Q: The target is a phospholipid transport system transporter-binding protein from Nitrosomonas halophila: MTDGLENSVSVADDQLIVDGPILFENVMRVMQAGVVRIGGRRLEVDFTHVTEVDSSAVSMLLEWLRTAQAKGCQLRLVNLPENLRSLIKLYDVVDLLPLDDRNPS

The starting binder is a nanobody, numbered sequentially rather than by an antibody scheme: QVQLQESGGGLVQPGGSLRLSCAASGSIVSDSVVGWYRQAPGKQREPVAISWLYAPSLYAEPVKGRFTISRDNAQNKVYLQMNSLKPEDTAVYYCWLFNYLLSIESWGQGTQVTVSS

In silico complex, binder last:
């Protein structure tokens, strides 16, 4: 039985809302929710309700990105919290990810 | 539907090494994220290592630098090399897989690793 983060129910097959933490302990459950939806033409993932993150969240995003590229799916990541944005900068992967909610610089 | 069978567990002295093996039924590892979990007595099952299909592998903090996950897609196998073993590593180790094409999650039955003091 898969434990950990309770994922929000998707509004449609091309939308996923992630609720709660994304940590090494639960990243595989969150990963699965996205991967099963990457089979379509596009997917928007909303991070508004994400709380805690660690480096596994960035790895998951890269896994989703590369899966989406392999399947021809347009992936959009919206409303990333600042702690996740900071990790993305730390790993120097900002230009690789399809971020829709850009910070002014 | 997908069957996973672990092997390579056993009794080892602290500081020793073991290599766990996981054989999957069917040719599915190449399209799967794979991993190892463990469950120590009285504790919840926890992830140890993840081999993504595309991204670099991840490890739990207590095992970084000591454990290495690897896979052989052609032989449909997954491995966990465990070095510098500690008594805290004593647990049942489970092979885990999620196949991206079939959307199927599978677990092995587990193999016991015991690190004697």
């Amino acid at each position: 039985m898969t434990d950990g983060l309770e994922n929000s129910v998707s509004v449609a097959d091309d939308q996923l809302i992630v609720d709660g933490p994304i940590l090494f302990e639960n990243v595989m459950r969150v990963m699965q929710a996205g991967v099963v939806r990457i089979g379509g033409r596009r997917l928007e993932v909303d991070f508004t309700h994400v709380t805690e993150v660690d480096s596994s969240a960035v790895s998951m995003l890269l896994e989703w990105l590369r899966t989406a590229q392999a399947k021809g799916c347009q992936l959009r990541l919206v409303n990333l919290p600042e702690n996740l944005r900071s990790l993305i900068k730390l790993y120097d992967v900002v230009d690789l990810l399809p971020l829709d909610d850009r910070n002014p610089s | 539907q997908v069957q996973l069978q672990e092997s390579g567990g056993g009794l080892v002295q602290p500081g020793g090494s073991l290599r766990l093996s996981c054989a999957a039924s069917g040719s599915i590892v190449s399209d799967s994220v794979v991993g190892w979990y463990r469950q120590a007595p009285g504790k919840q099952r926890e992830p140890v290592a993840i081999s993504w299909l595309y991204a670099p592998s991840l490890y739990a903090e207590p095992v970084k630098g000591r454990f290495t996950i690897s896979r052989d897609n052609a032989q449909n196998k997954v491995y966990l090399q465990m070095n510098s073993l500690k008594p805290e590593d004593t647990a049942v180790y489970y092979c885990w897989l999620f196949n991206y094409l079939l959307s199927i999650e599978s677990w092995g039955q587990g193999t016991q690793v015991t690190v004697s003091s």

Where do they meet?

A: On a mostly helical face of the target, with hydrophobic Phe24, Met28, Met31 and Val35 alongside polar Gln32, Glu63 and Arg66. The nanobody mainly uses CDR2 and CDR3. All structures and binding effects here are model predictions, untested by any assay. Each mutant is compared with the reference, the best design so far, initially the starting sequence.

Q: What does Y59S do in CDR2?

A: Predicted affinity is essentially unchanged, so the reference stays. Binder Tyr59 only grazes target Phe24, as does serine, suggesting the ring contributes little.

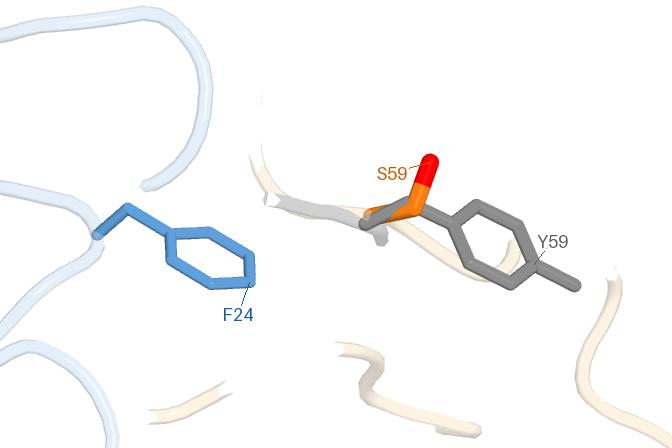
Y59S near target Phe24, with the old side chain gray, the new one orange and target residues blue. These views use one predicted model apiece and draw its polar contacts as dashes; the description keeps to bonds found in a majority of the models.

Q: And A55K, in the same loop?

A: The mutant is predicted to bind far worse. Binder Ala55 rests against target Glu63 and hydrogen-bonds to it through the backbone. With lysine, no reliable complex emerges; its long side chain may not fit, despite the complementary charge.

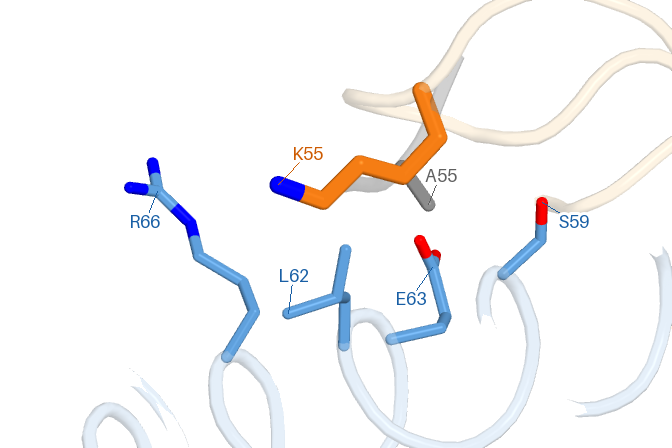
A55K with target Ser59, Leu62, Glu63 and Arg66.

Q: How does L53F in CDR2 fare?

A: Predicted affinity falls. Both residues make a backbone hydrogen bond to target Glu63. Binder Phe98 loses touch with target Val36, but the contacts offer no clear explanation.

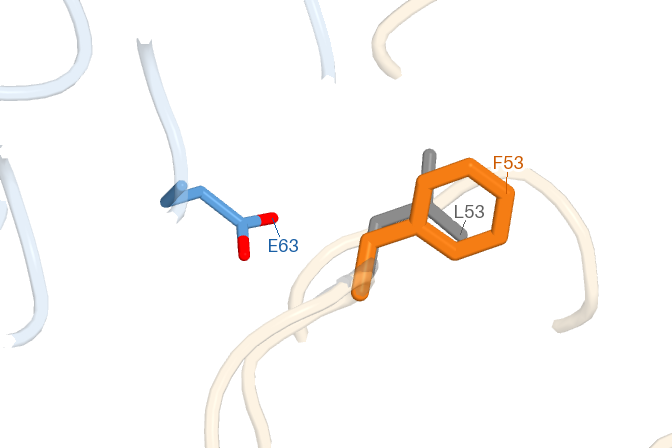
L53F beside target Glu63.

Q: What about its neighbor, with Y54R?

A: It is predicted to bind about as well. Like binder Tyr54, arginine touches target Arg66 and Thr67 and makes backbone hydrogen bonds to Glu63 and Arg66. It trades packing against Glu63 for a hydrogen bond to Thr67, apparently an even exchange.

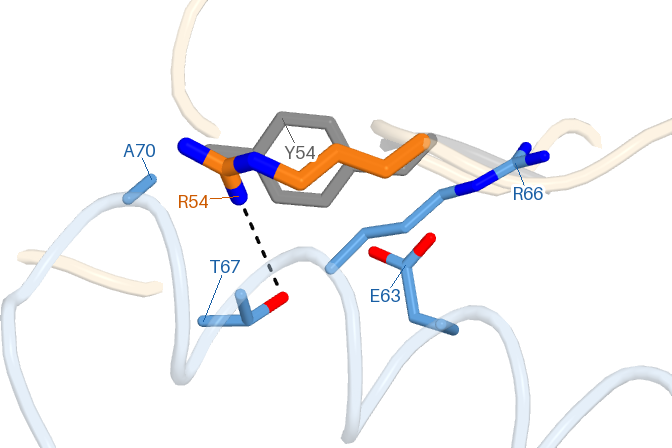
Y54R with target Glu63, Arg66, Thr67 and Ala70.

Q: What happens with Y100W in CDR3?

A: Predicted affinity drops. Binder Tyr100 lies against target Met31, Val35, Glu63 and Thr67, and hydrogen-bonds to Glu63. Tryptophan reaches Lys71 but leaves Met31 and Glu63, perhaps because it is too bulky to sit there.

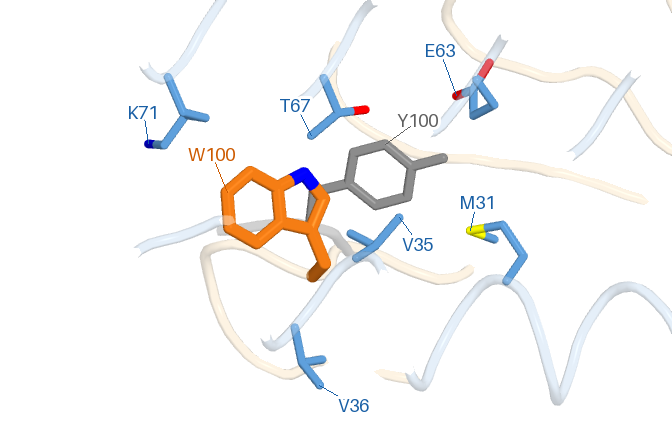
Y100W with target Met31, Val35, Glu63, Thr67 and Lys71.

Q: And I50L+Y59N+F98K?

A: Predicted affinity falls sharply, with no dependable binding arrangement. In the reference, binder Ile50 covers target Phe24 and Met28, Tyr59 is peripheral, and Phe98 meets target Gln32 and Val36. Burying a lysine could be costly, but the substitutions cannot be separated.

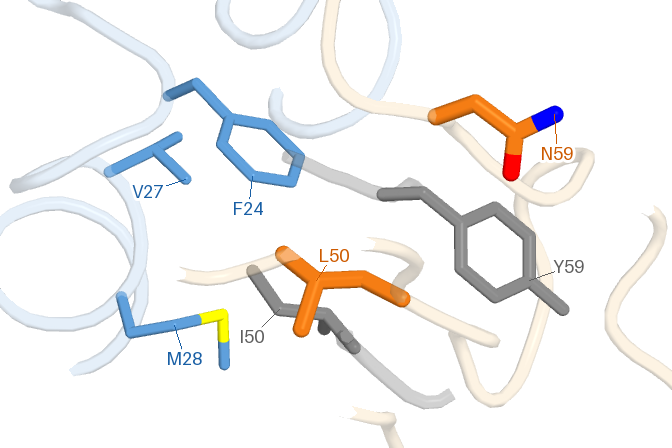
I50L and Y59N with target Phe24, Val27 and Met28.

Q: What does Y54W change?

A: Predicted affinity holds roughly steady. Tryptophan keeps the backbone hydrogen bond to target Glu63 and still leans on Glu63 and Arg66. It loses the backbone bond to Arg66 but gains a hydrogen bond to Thr67, so this position seems to accept different large side chains.

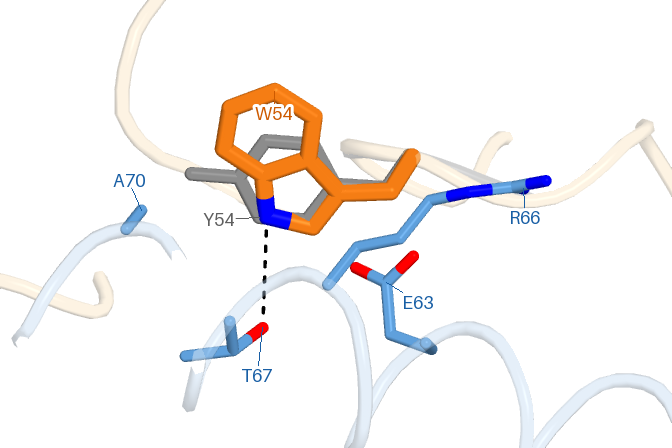
Y54W with target Glu63, Arg66, Thr67 and Ala70.

Q: How about V33I+L53V+F98I, across the CDRs?

A: This mutant is predicted to bind worse. Binder Ile33 keeps target Met28 but loses Met31, Ile98 keeps Gln32 but loses Val36, and Val53 retains the backbone bond. Binder Tyr100 also parts from target Glu63. Thinner packing may be responsible, though no substitution is isolated.

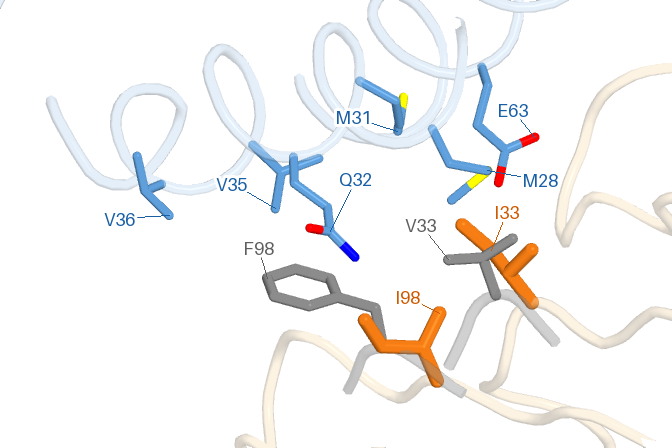
F98I and V33I with target Met28, Met31, Gln32, Val35, Val36 and Glu63.

Q: And W52Y+F98K+Y100R?

A: Predicted binding is far worse, and the nanobody cannot be placed with confidence. Binder Trp52, Phe98 and Tyr100 normally cover much of the target's hydrophobic surface. Shrinking one ring and replacing the others with charged side chains plausibly undermines that cover.

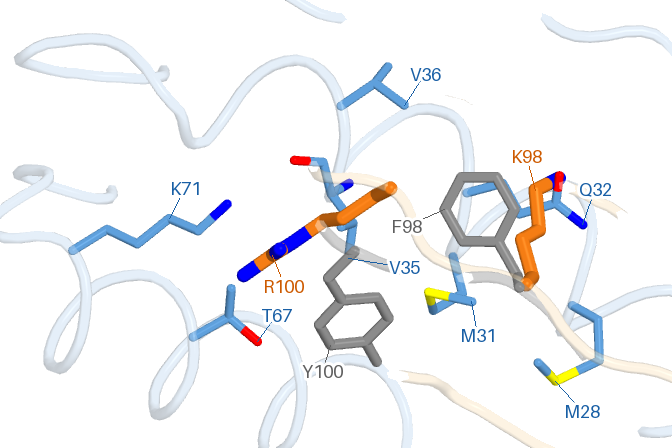
Y100R and F98K, overlaid on the reference pose, with target Met28, Met31, Gln32, Val35, Val36, Thr67 and Lys71.

Q: What does W52K do alone?

A: Predicted affinity falls steeply. In CDR2, binder Trp52 nestles among target Val27, Met28, Met31, Ser59, Met60 and Glu63. Lysine yields no trustworthy complex, probably because a thin, charged chain cannot replace a broad ring in this largely nonpolar pocket.

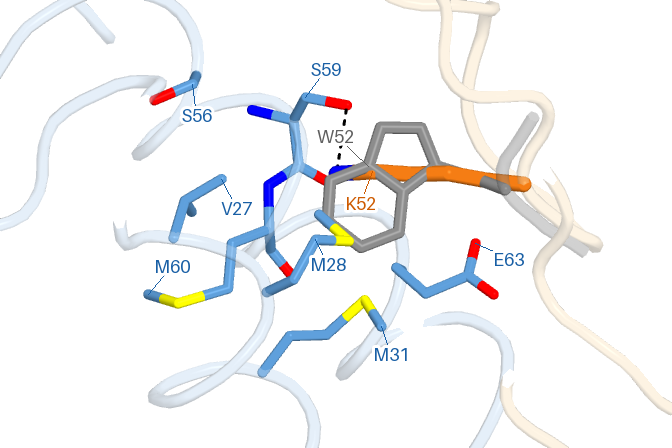
W52K with target Val27, Met28, Met31, Ser56, Ser59, Met60 and Glu63.

Q: And Y59K?

A: Predicted affinity hardly moves. Lysine, like tyrosine, just brushes target Phe24, so a charge seems tolerable at this edge.

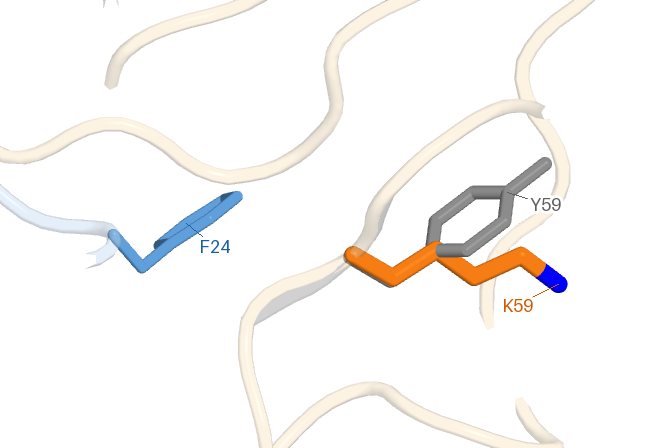
Y59K near target Phe24.

Q: What comes of Y54I+Y59L+S103M?

A: It is predicted to bind worse. Binder Met103 in CDR3 gains packing against target Val35 and Val36, while Leu59 stays marginal. Binder Ile54 still touches target Arg66 but no longer rests on Glu63 or Thr67, and binder Ala55 loses its backbone bond to Glu63. The losses may outweigh the gains, with no single substitution clearly responsible.

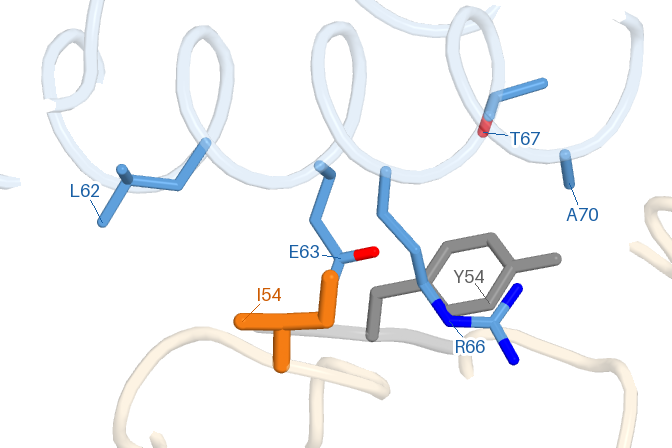
Y54I with target Leu62, Glu63, Arg66, Thr67 and Ala70.

Q: What about A55G?

A: Predicted affinity declines. Glycine keeps the backbone bond to target Glu63 but loses alanine's packing against it, and may loosen the loop. Taken with A55K, this suggests a snug space suited to a methyl group.

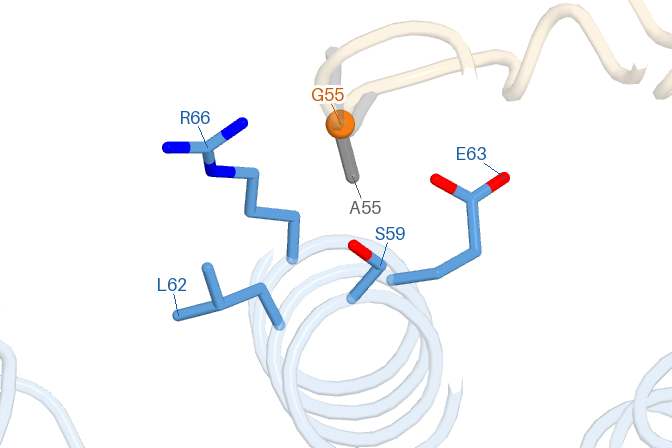
A55G with target Ser59, Leu62, Glu63 and Arg66.

Q: And F98I+Y100F+E105R, all in CDR3?

A: The mutant is predicted to bind much worse. Binder Ile98 trades target Val36 for Met31. Binder Phe100 loses target Glu63, though it gains Trp64 and a backbone bond to Lys71. Binder Arg105 touches target Gln32 without glutamate's hydrogen bond. Lost polar contacts may matter, but their shares are unknown.

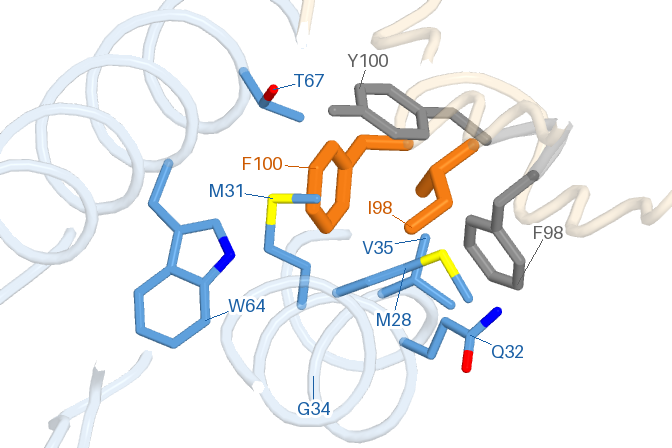
Y100F and F98I with target Met28, Met31, Gln32, Val35, Trp64 and Thr67.

Q: How does L53D fare?

A: Predicted affinity falls. Aspartate puts a negative charge near target Glu63, and the backbone bonds from binder positions 53 and 54 to that glutamate disappear. Repulsion is the likely cause for this substitution.

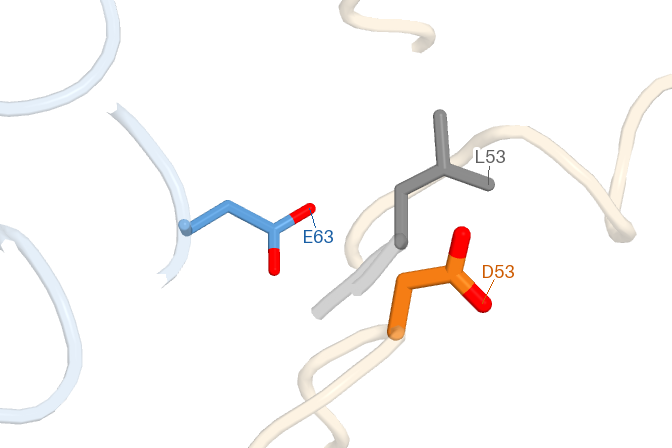
L53D beside target Glu63.

Q: What does Y100L do?

A: Predicted affinity rises, and this mutant becomes the reference. Leucine stays against target Val35 and Glu63 and adds a backbone bond to Lys71, while giving up tyrosine's hydrogen bond to Glu63. Binder Phe98 shifts from target Val36 to Met31, and binder Ala55 loses its Glu63 backbone bond but meets target Ser59. A smaller hydrophobic residue may let the loops settle more comfortably.

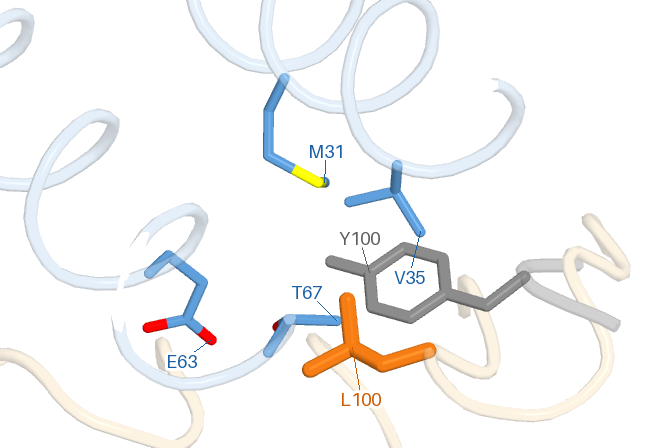
Y100L with target Met31, Val35, Glu63 and Thr67.

Q: And V33T+Y54F+L58M on that reference?

A: It is predicted to bind better, and becomes the reference in turn. In CDR1, binder Thr33 keeps target Met31 and hydrogen-bonds to Glu63, which valine could only touch. Binder Phe54 preserves tyrosine's contacts with target Glu63 and Arg66. Binder Met58 adds target Ser55 to leucine's Phe24 and Ser56. The new bond and longer reach may both help, but neither is tested alone.

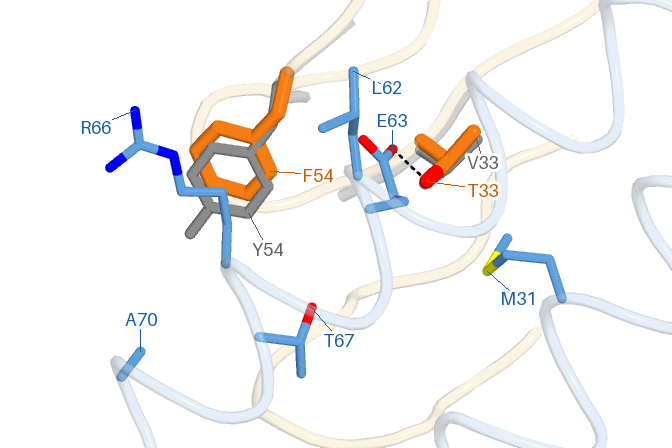
Y54F and V33T with target Met31, Leu62, Glu63, Arg66, Thr67 and Ala70.

Q: Which design is best overall?

A: V33T+Y54F+L58M+Y100L, predicted to bind far better than the start, with a confidently modelled interface: QVQLQESGGGLVQPGGSLRLSCAASGSIVSDSTVGWYRQAPGKQREPVAISWLFAPSMYAEPVKGRFTISRDNAQNKVYLQMNSLKPEDTAVYYCWLFNLLLSIESWGQGTQVTVSS

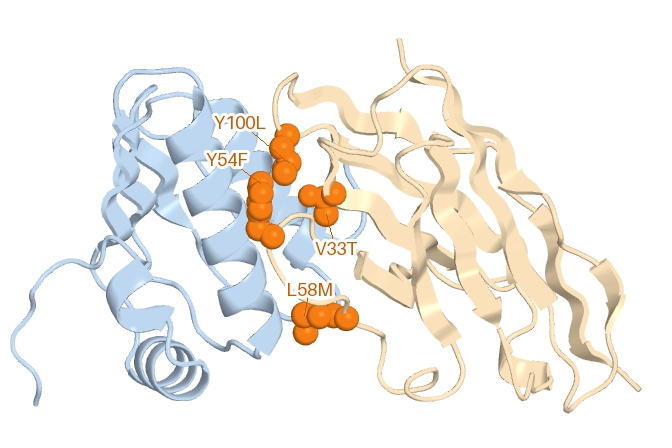
The final complex, with the target pale blue, the binder pale orange and side chains that differ from the start as orange spheres.

Q: What does this target want from a binder?

A: The predictions favor hydrophobic cover for its Phe24, Met28, Met31 and Val35, and hydrogen-bond donors around its Glu63. On the binder, that means tryptophan at 52, leucine at 53, alanine at 55 and leucine at 100, with tyrosine, tryptophan or arginine all acceptable at 54. Binder Ile50, Trp96 and Phe98 complete the cover, and Glu105 pairs with target Arg29 and Gln32. Thr33, Phe54 and Met58 are favored as a group, while position 59 appears permissive.

The predictions argue against lysine at binder position 52, lysine or glycine at 55, phenylalanine at 53, tryptophan at 100, and a negative charge beside target Glu63.